# Designing a nanobody against a DUF2017 family protein

The target, a DUF2017 family protein from an Actinomycetota bacterium: MGDDAKRGFGTTVTSHGPVTRNEDGTYILNVERSDRELLNQLFGQFREVLTDGQDSDTVKRLFPTAYHQDPAHDEEYQRLMRSELLTSHVHSIDHVRELIERTSNDDVLTLAQADLDALMKSTNGIRLLLGTLLAVSEDDHDDIDESDPTFGQHQLYGYLGWLLDWMVTAQAGIFPVTDDSPG

The starting nanobody, our first template, numbered sequentially along the chain: QVQLQESGGGLVQAGGSLRLSCAASGRTISNYAMGWFRQAPGKEREFVATISGISDSTYYTDSVKGRFTISRDNAKNTVYLQMNSLKPDDTAVYYCAAIVSVFRRYTIEENYDYWGQGTQVTVSS

Here is the predicted structure of the unmutated complex.
Amino acid sequence: MGDDAKRGFGTTVTSHGPVTRNEDGTYILNVERSDRELLNQLFGQFREVLTDGQDSDTVKRLFPTAYHQDPAHDEEYQRLMRSELLTSHVHSIDHVRELIERTSNDDVLTLAQADLDALMKSTNGIRLLLGTLLAVSEDDHDDIDESDPTFGQHQLYGYLGWLLDWMVTAQAGIFPVTDDSPG
Amino acid sequence: QVQLQESGGGLVQAGGSLRLSCAASGRTISNYAMGWFRQAPGKEREFVATISGISDSTYYTDSVKGRFTISRDNAKNTVYLQMNSLKPDDTAVYYCAAIVSVFRRYTIEENYDYWGQGTQVTVSS
């Protein structure tokens, strides 16, 4: 890949993947610095969506319906809980952004459990917003053509899902099957 | 916050080529989705091309596929539209636009946050 190519979302081929668990209960995030910079920008955009577009259809989809048979109570629940749920997301985003910015010169990031939790929560939030935009279902086998206007967003959705799966696997102490060796 | 300025428009004969530039100022646009739209006299503004900020993937309206190429130069904070095999039907004011958020569709005019003032392209028969 030449220097003028936009950084595609790639998988680092390693025997342990981009997120691993240390014996002391901390974790290592080993992705390229350009990927960490992209993640920080995405978290910033996510923060802006949460703080500037509170009433948009996109933000409302972050909050599942609690009283679907009683719309009046569901609207009251959503209004009462929205500020708290949004604040929780913003807190996690600010946590992760501060972590990434203070470690920008490190080759890899060491994550405490709270760091991983914030990263997983914020990454999943972005995936939910993208998934809703792209109308992706878990059973969808559609191959997206490179000429589709949402191709880049689909690649991002896949990359974040891949990263999240590795974070979940590392937290559980399970290694995904990535070569001929049994995990 | 982001200001976009188109340039490179002009008069060109059918079959000719022209390259439009869209210089951005105020912020780096390297991760923004960028688009080109055009408006012919008496017509509504229509989508022409877009380039994603996250993978540089491109998308074109059918009438320009194979003739137009959108690209970006992040060092110059500039987006280009190379227009080849121009037809009289390509005559329009061409606008550059930017979307900050990855959470919006890039072919929908109403989703674009920042717009340039436009540059005239006239293709003579």
């Amino acid at each position: 890949m030449g220097d003028d190519a936009k950084r595609g979302f790639g998988t680092t081929v390693t025997s342990h993947g981009p997120v691993t668990r240390n014996e002391d209960g901390t974790y290592i995030l080993n992705v390229e610095r350009s990927d960490r910079e992209l993640l920080n920008q995405l978290f910033g955009q996510f923060r802006e969506v949460l703080t500037d577009g509170q009433d948009s259809d996109t933000v409302k989809r972050l909050f599942p319906t609690a009283y679907h048979q009683d719309p009046a109570h569901d609207e009251e629940y959503q209004r009462l809980m929205r500020s708290e749920l949004l604040t929780s997301h913003v807190h996690s985003i600010d946590h992760v952004r501060e972590l990434i910015e203070r470690t920008s010169n490190d080759d890899v990031l060491t994550l405490a459990q709270a760091d991983l939790d914030a990263l997983m929560k914020s990454t999943n939030g972005i995936r939910l917003l993208l998934g809703t935009l792209l109308a992706v279902s878990e059973d969808d086998h559609d191959d997206i053509d490179e000429s589709d206007p949402t191709f880049g967003q689909h690649q991002l959705y896949g990359y974040l899902g891949w990263l999240l799966d590795w974070m979940v696997t590392a937290q559980a102490g399970i290694f995904p099957v990535t070569d001929d060796s049994p995990g | 916050q982001v200001q976009l300025q188109e340039s490179g428009g002009g008069l060109v004969q059918a079959g000719g080529s022209l390259r439009l530039s869209c210089a951005a100022s105020g912020r780096t646009i390297s991760n923004y989705a960028m688009g080109w739209f055009r408006q012919a006299p008496g017509k509504e503004r229509e989508f022409v091309a877009t380039i994603s900020g996250i993978s540089d993937s491109t998308y074109y309206t059918d009438s320009v596929k194979g003739r137009f190429t959108i690209s970006r130069d992040n060092a110059k904070n500039t987006v280009y539209l190379q227009m080849n095999s121009l037809k009289p039907d390509d005559t329009a004011v061409y606008y550059c636009a930017a979307i900050v958020s990855v959470f919006r569709r890039y072919t929908i005019e109403e989703n674009y946050d920042y717009w340039g003032q436009g540059t005239q392209v006239t293709v003579s028969s």

Every structure and outcome here comes from computation, with no affinity actually measured.

Mutant 1. We change the binder's Ile54 to Met and Tyr106 to Pro. Ile54, in CDR2, rests against target Gly152, Gln153 and Leu156, while Tyr106, in CDR3, touches target Gln153. Compared with the template, predicted binding is equivalent, so neither mutation is kept. Met54 reaches target Phe9 and Leu38 instead, and Pro106 meets target Pro149, apparently an even exchange of contacts.

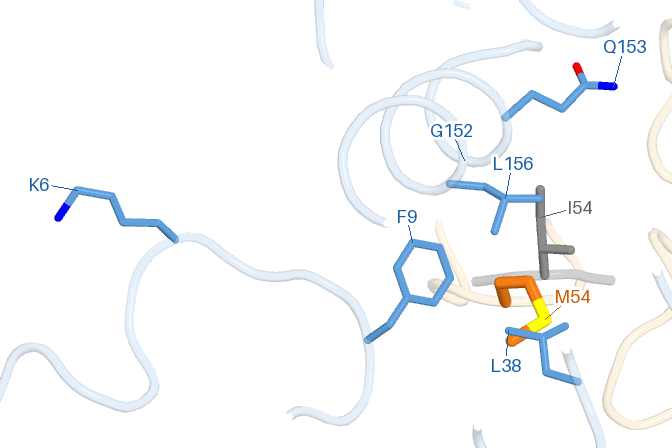
Ile54 to Met near target Phe9, Leu38 and Leu156, with the old side chain gray, the new one orange and target residues blue. These views use one predicted model apiece and draw its polar contacts as dashes; a bond that most other predictions lack is treated as absent in the text.

Mutant 2. Ser55 to Asn is paired with Phe103 to Asn. Ser55 hydrogen-bonds to target Gln155, and Phe103 nestles among target Gln45, Phe46, Ile126, Leu129 and Leu130. Our model suggests that the pair severely hinders recognition. No reliable complex emerges. A small polar amide probably cannot replace a ring in this hydrophobic pocket, though Asn55 may contribute.

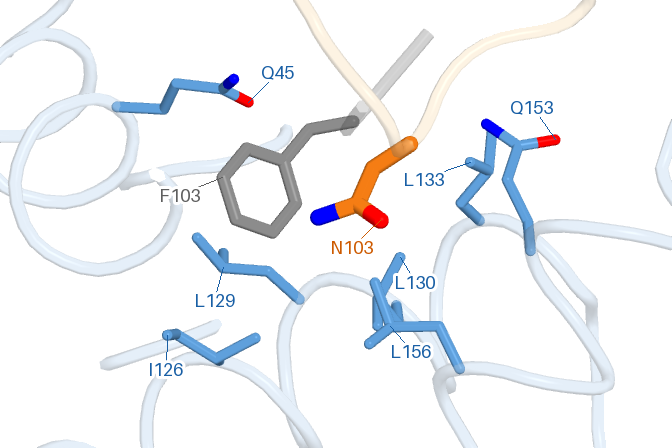
Phe103 to Asn, overlaid on the template's pose, near target Ile126, Leu129 and Leu130.

Mutant 3. Next come Val102 to Glu and Phe103 to Pro, which removes the same ring. Val102 touches target Leu42, and its backbone hydrogen-bonds to target Gln45 and Gln153. What follows is a large predicted impairment of binding. The binder's position is uncertain. Glutamate brings charge to a nonpolar spot, and proline may distort the loop while underfilling the pocket.

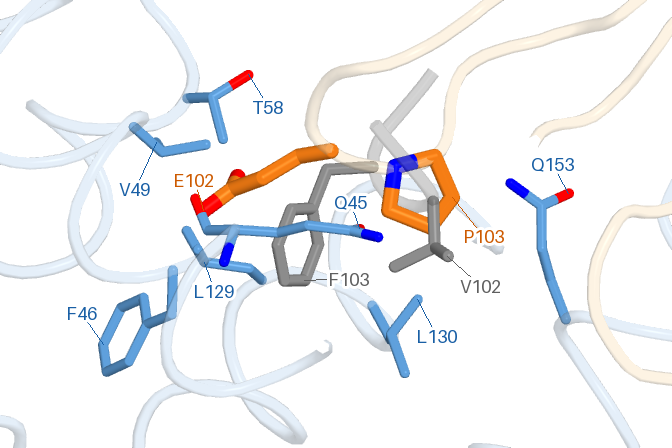
Val102 to Glu and Phe103 to Pro, overlaid on the template's pose, near target Gln45, Phe46 and Gln153.

Mutant 4. We change Gly53 to Val and Tyr106 to Asp. Gly53 has no consistent target contact, and Tyr106 lies against target Gln153. The modelled complex seems far more loosely bound, with no trustworthy arrangement. Valine could strain CDR2, or aspartate could be unwelcome near target Asp148.

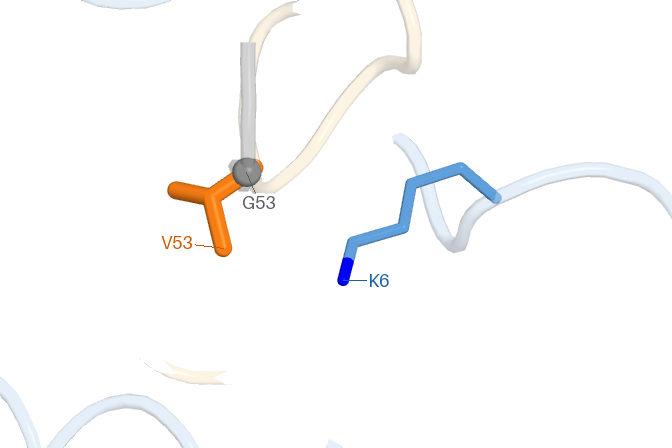
Gly53 to Val, overlaid on the template's pose, with target Lys6.

Mutant 5. Asp56 to Glu alters a residue with no regular target partner, and Tyr106 to Glu replaces the ring beside target Gln153. This mutant is predicted to bind much worse, and cannot be placed reliably. Since the change at 56 is conservative, suspicion falls on the negative charge at 106.

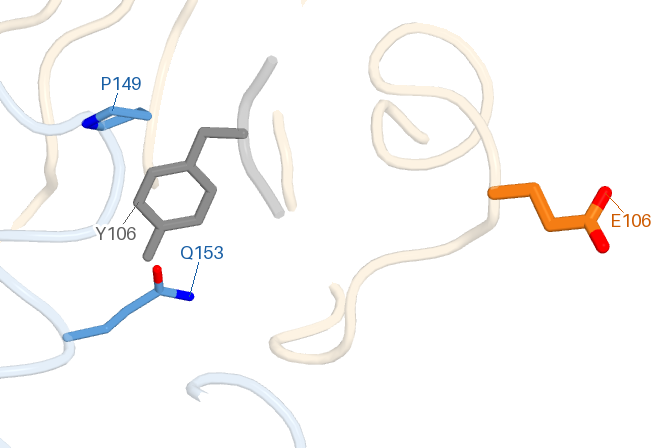
Tyr106 to Glu, overlaid on the template's pose, near target Pro149 and Gln153.

Mutant 6. Here we make Val102 to Ala and Arg104 to Tyr. Val102 contacts target Leu42 and Gln45, and both residues bond to target Gln153 through their backbones. It would seem that predicted affinity is left far lower. The binding geometry is unresolved. Backbone bonds can survive substitution, so lost packing or an altered loop shape may be responsible.

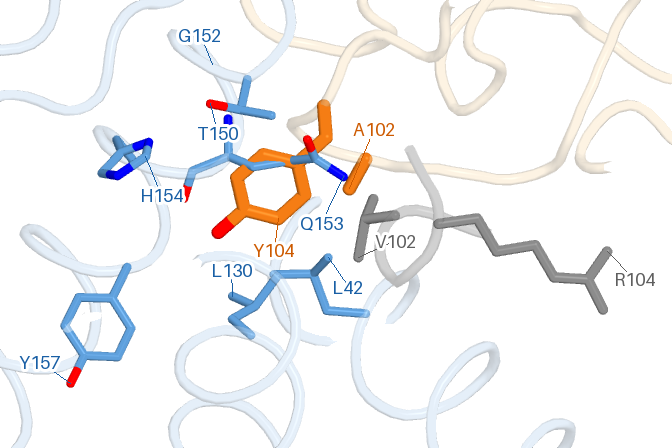
Val102 to Ala and Arg104 to Tyr, overlaid on the template's pose, near target Leu42 and Gln153.

Mutant 7. Ser30 to Ile, at a CDR1 position without lasting target contact, accompanies Tyr106 to Asp, beside target Gln153. Against the template, computed binding is judged far worse, and the docking is uncertain. The recurrence with different partners implicates an acid at 106.

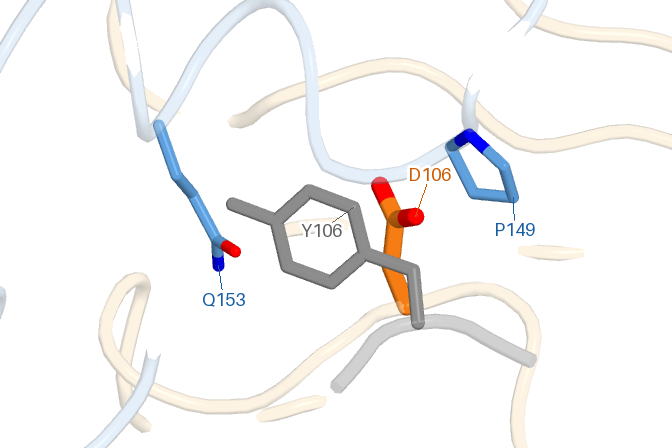
Tyr106 to Asp near target Pro149 and Gln153.

Mutant 8. We combine Arg105 to Val with Tyr106 to Asp. The old side chains lean on target Leu133 and Gln153, respectively. Our model suggests that recognition is greatly hindered, and offers no dependable structure. With Asp106 present, we learn little about Val105. Because proline was tolerated at 106, charge is a likelier problem than loss of the ring.

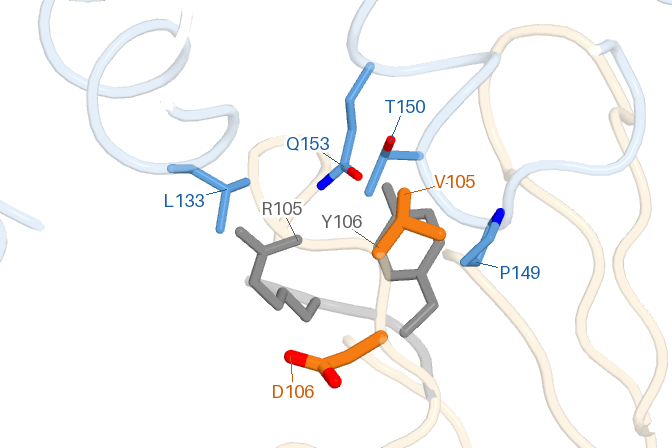
Arg105 to Val and Tyr106 to Asp, overlaid on the template's pose, near target Leu133 and Gln153.

Mutant 9. The mutations are Val100 to Thr and Phe103 to Tyr. Val100 bonds to target Gln45 through its backbone, and Phe103 occupies the hydrophobic pocket. The predicted consequence is sharply impaired binding, without a well-defined complex. Each mutation introduces a hydroxyl, and burying the tyrosine's may be especially costly.

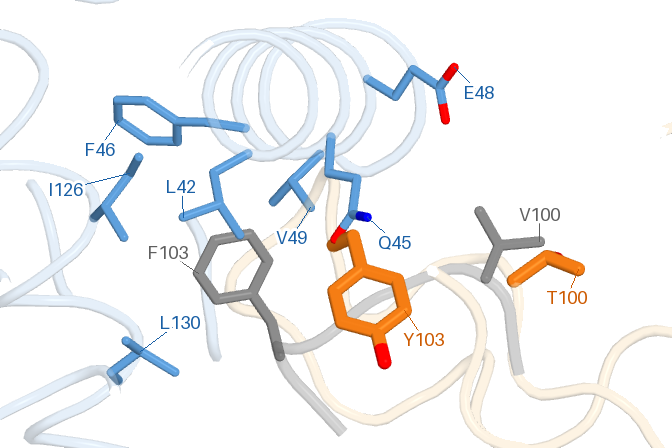
Val100 to Thr and Phe103 to Tyr, overlaid on the template's pose, near target Gln45, Phe46 and Ile126.

Mutant 10. We change Ile54 to Phe and Thr58 to Asp. Ile54 touches target Gly152, Gln153 and Leu156, whereas Thr58 only grazes target Glu146 and Ser147. The modelled complex seems far more tightly bound, and this mutant becomes the template. Phe54 lies against target Leu38 and Leu156, while Asp58 merely brushes Glu146. The ring plausibly covers these leucines well, although neither mutation is tested alone.

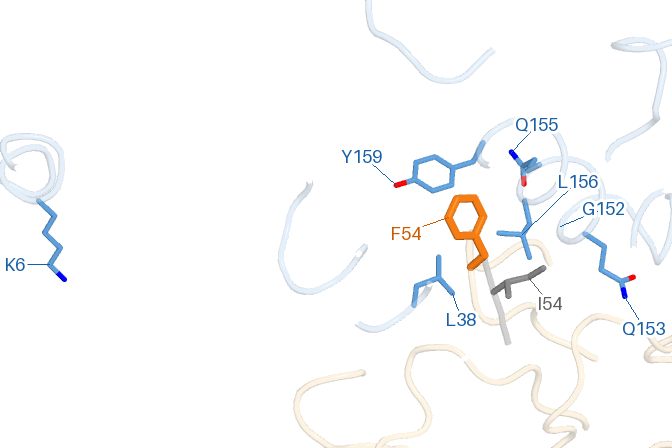
Ile54 to Phe near target Leu38 and Leu156.

Mutant 11. Tyr59 to Lys joins Arg105 to Asn. Tyr59 covers the target loop of Ser147, Asp148 and Pro149. Arg105 now both touches target Leu133 and hydrogen-bonds to its backbone. The mutant is expected to bind far worse, and its placement is unreliable. Asparagine may be too short to do arginine's job, though lysine could share the blame.

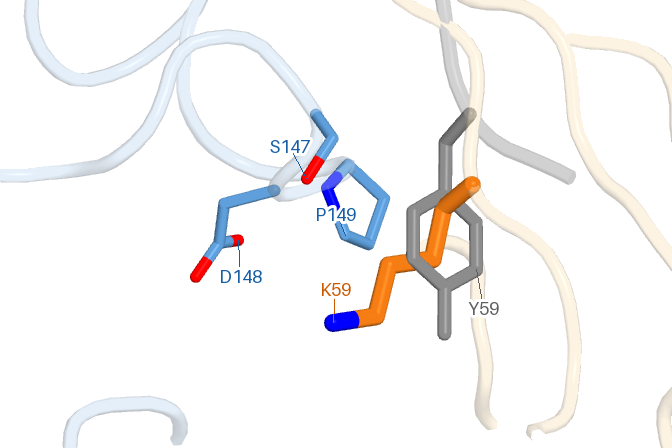
Tyr59 to Lys near target Ser147, Asp148 and Pro149.

Mutant 12. We make Phe54 to Asp and Val102 to Leu. Phe54 contacts target Leu38 and Leu156, and Val102 sits against target Leu42 and Leu156. Predicted affinity appears much lower, with no convincing complex. A carboxylate should suit this leucine-rich surface poorly, and Leu102 may add crowding.

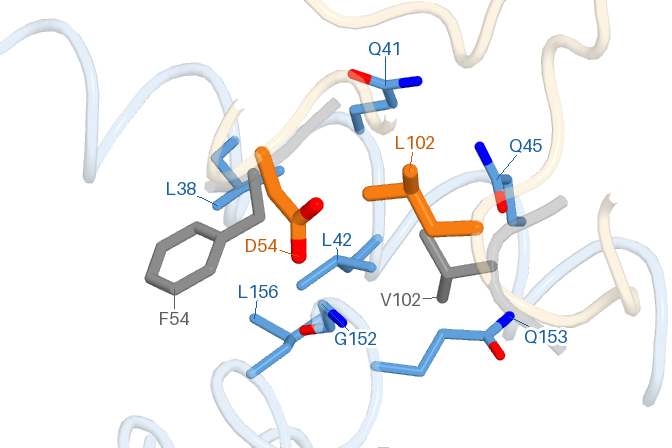
Phe54 to Asp and Val102 to Leu near target Leu38, Leu42 and Leu156.

Mutant 13. Val102 to Leu, beside target Leu42 and Leu156, now comes with Tyr59 to Phe, on the target's 147–149 loop. Modelled binding is judged far worse than the template's. Phe59 keeps the loop contacts. Leu102 trades target Leu156 for Leu130 and loses the backbone bond to Gln45, suggesting that the longer side chain displaces CDR3.

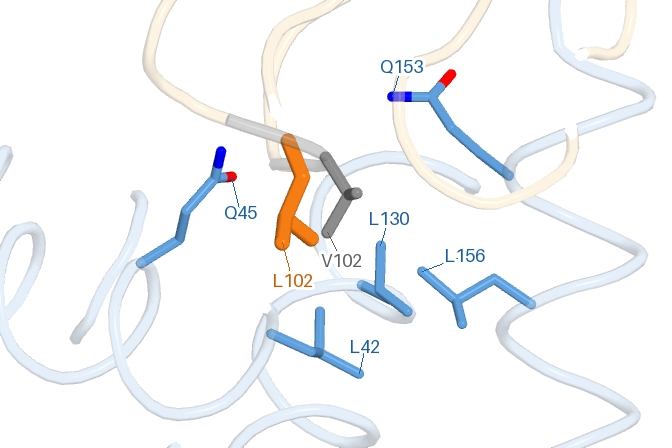
Val102 to Leu near target Leu42, Gln45 and Leu130.

Mutant 14. We change Asn31 to Thr and Ser55 to Thr. Asn31 touches and hydrogen-bonds to target Gln41, and Ser55 bonds to target Gln155. Our model suggests that the pair enhances recognition, so it joins the template. Thr31 retains the Gln41 contacts and adds a backbone bond to target Gln45. Thr55 gives up its bond and meets target Ala5. Phe54 leaves target Leu156 but gains Gln41, Leu42 and Gln45, while Val102 loses Leu42. The benefit may come from this resettling against the helix.

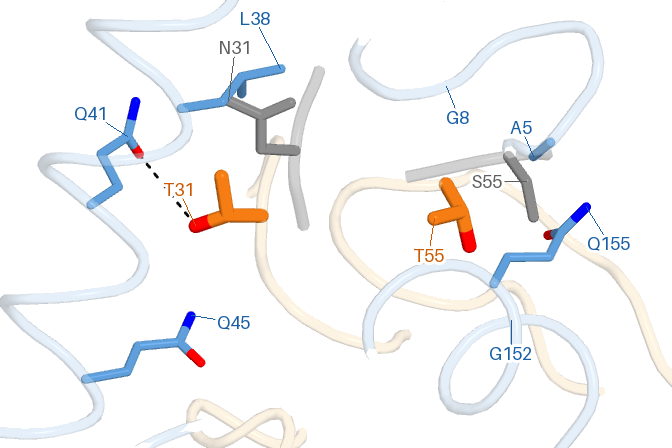
Asn31 to Thr and Ser55 to Thr near target Ala5, Gln41, Gln45 and Gln155.

Mutant 15. The mutations are Val100 to Ala and Val102 to Leu. Both backbones bond to target Gln45, and Val102 also engages target Gln153 and Leu156. What follows is impaired binding in the prediction. The backbone bonds survive, but Leu102 again shifts to target Leu130. Thr31 loses its bond to target Gln41, and Phe54 loses target Phe9, while Phe54 and Thr55 gain Leu156. Leucine's extra bulk may be unsettling neighboring loops.

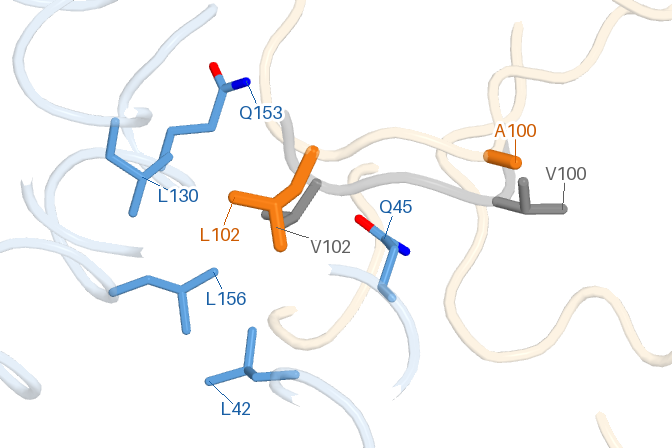
Val100 to Ala and Val102 to Leu near target Gln45, Leu130 and Leu156.

Mutant 16. We change Thr31 to Val and Tyr59 to Gly. Thr31 bonds to target Gln41 and Gln45, and Tyr59 covers the target's 147–149 loop. The modelled complex seems about as tightly bound, and the template stands. Val31 loses the Gln41 bond but keeps its other contacts, while Gly59 scarcely reaches the loop. Binder Phe47 and Thr50 now touch target Pro149, and Phe54 regains target Leu156, perhaps compensating.

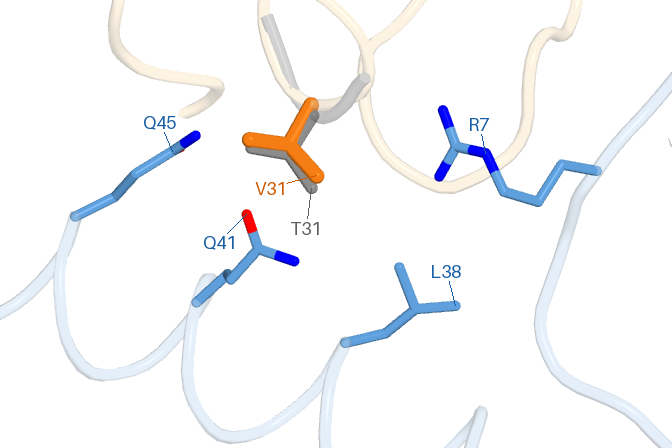
Thr31 to Val near target Gln41 and Gln45.

The best design is mutant 14, carrying Asn31 to Thr, Ile54 to Phe, Ser55 to Thr and Thr58 to Asp. Its interface is confidently modelled, and it is predicted to bind far better than the starting nanobody.

Its sequence: QVQLQESGGGLVQAGGSLRLSCAASGRTISTYAMGWFRQAPGKEREFVATISGFTDSDYYTDSVKGRFTISRDNAKNTVYLQMNSLKPDDTAVYYCAAIVSVFRRYTIEENYDYWGQGTQVTVSS

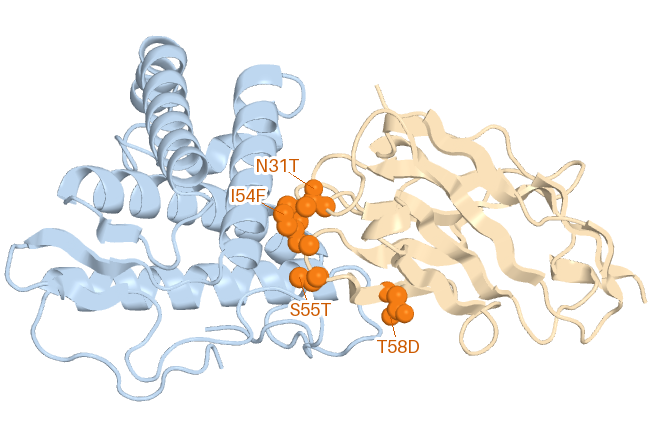
The final complex, with the target pale blue, the binder pale orange and the changed side chains as orange spheres.

What does this target want? Since all mutations came in pairs, individual preferences are inferences. The predictions favor two hydrophobic anchors on the binder: Phe103 among target Phe46, Val49, Ile126, Leu129 and Leu130, and Phe54 against target Phe9, Leu38 and Leu42. They favor valine at 102, with the backbones of binder residues 100, 102 and 104 bonding to target Gln45 or Gln153. Arg105 is worth retaining for its reach to target Leu133, as are the threonines at 31 and 55, although 31 also seems to accept valine. The rings at 59 and 106 appear replaceable in some combinations. The predictions argue against acids at 54, 102 and 106, polar groups or proline at 103, and either shrinking or enlarging Val102.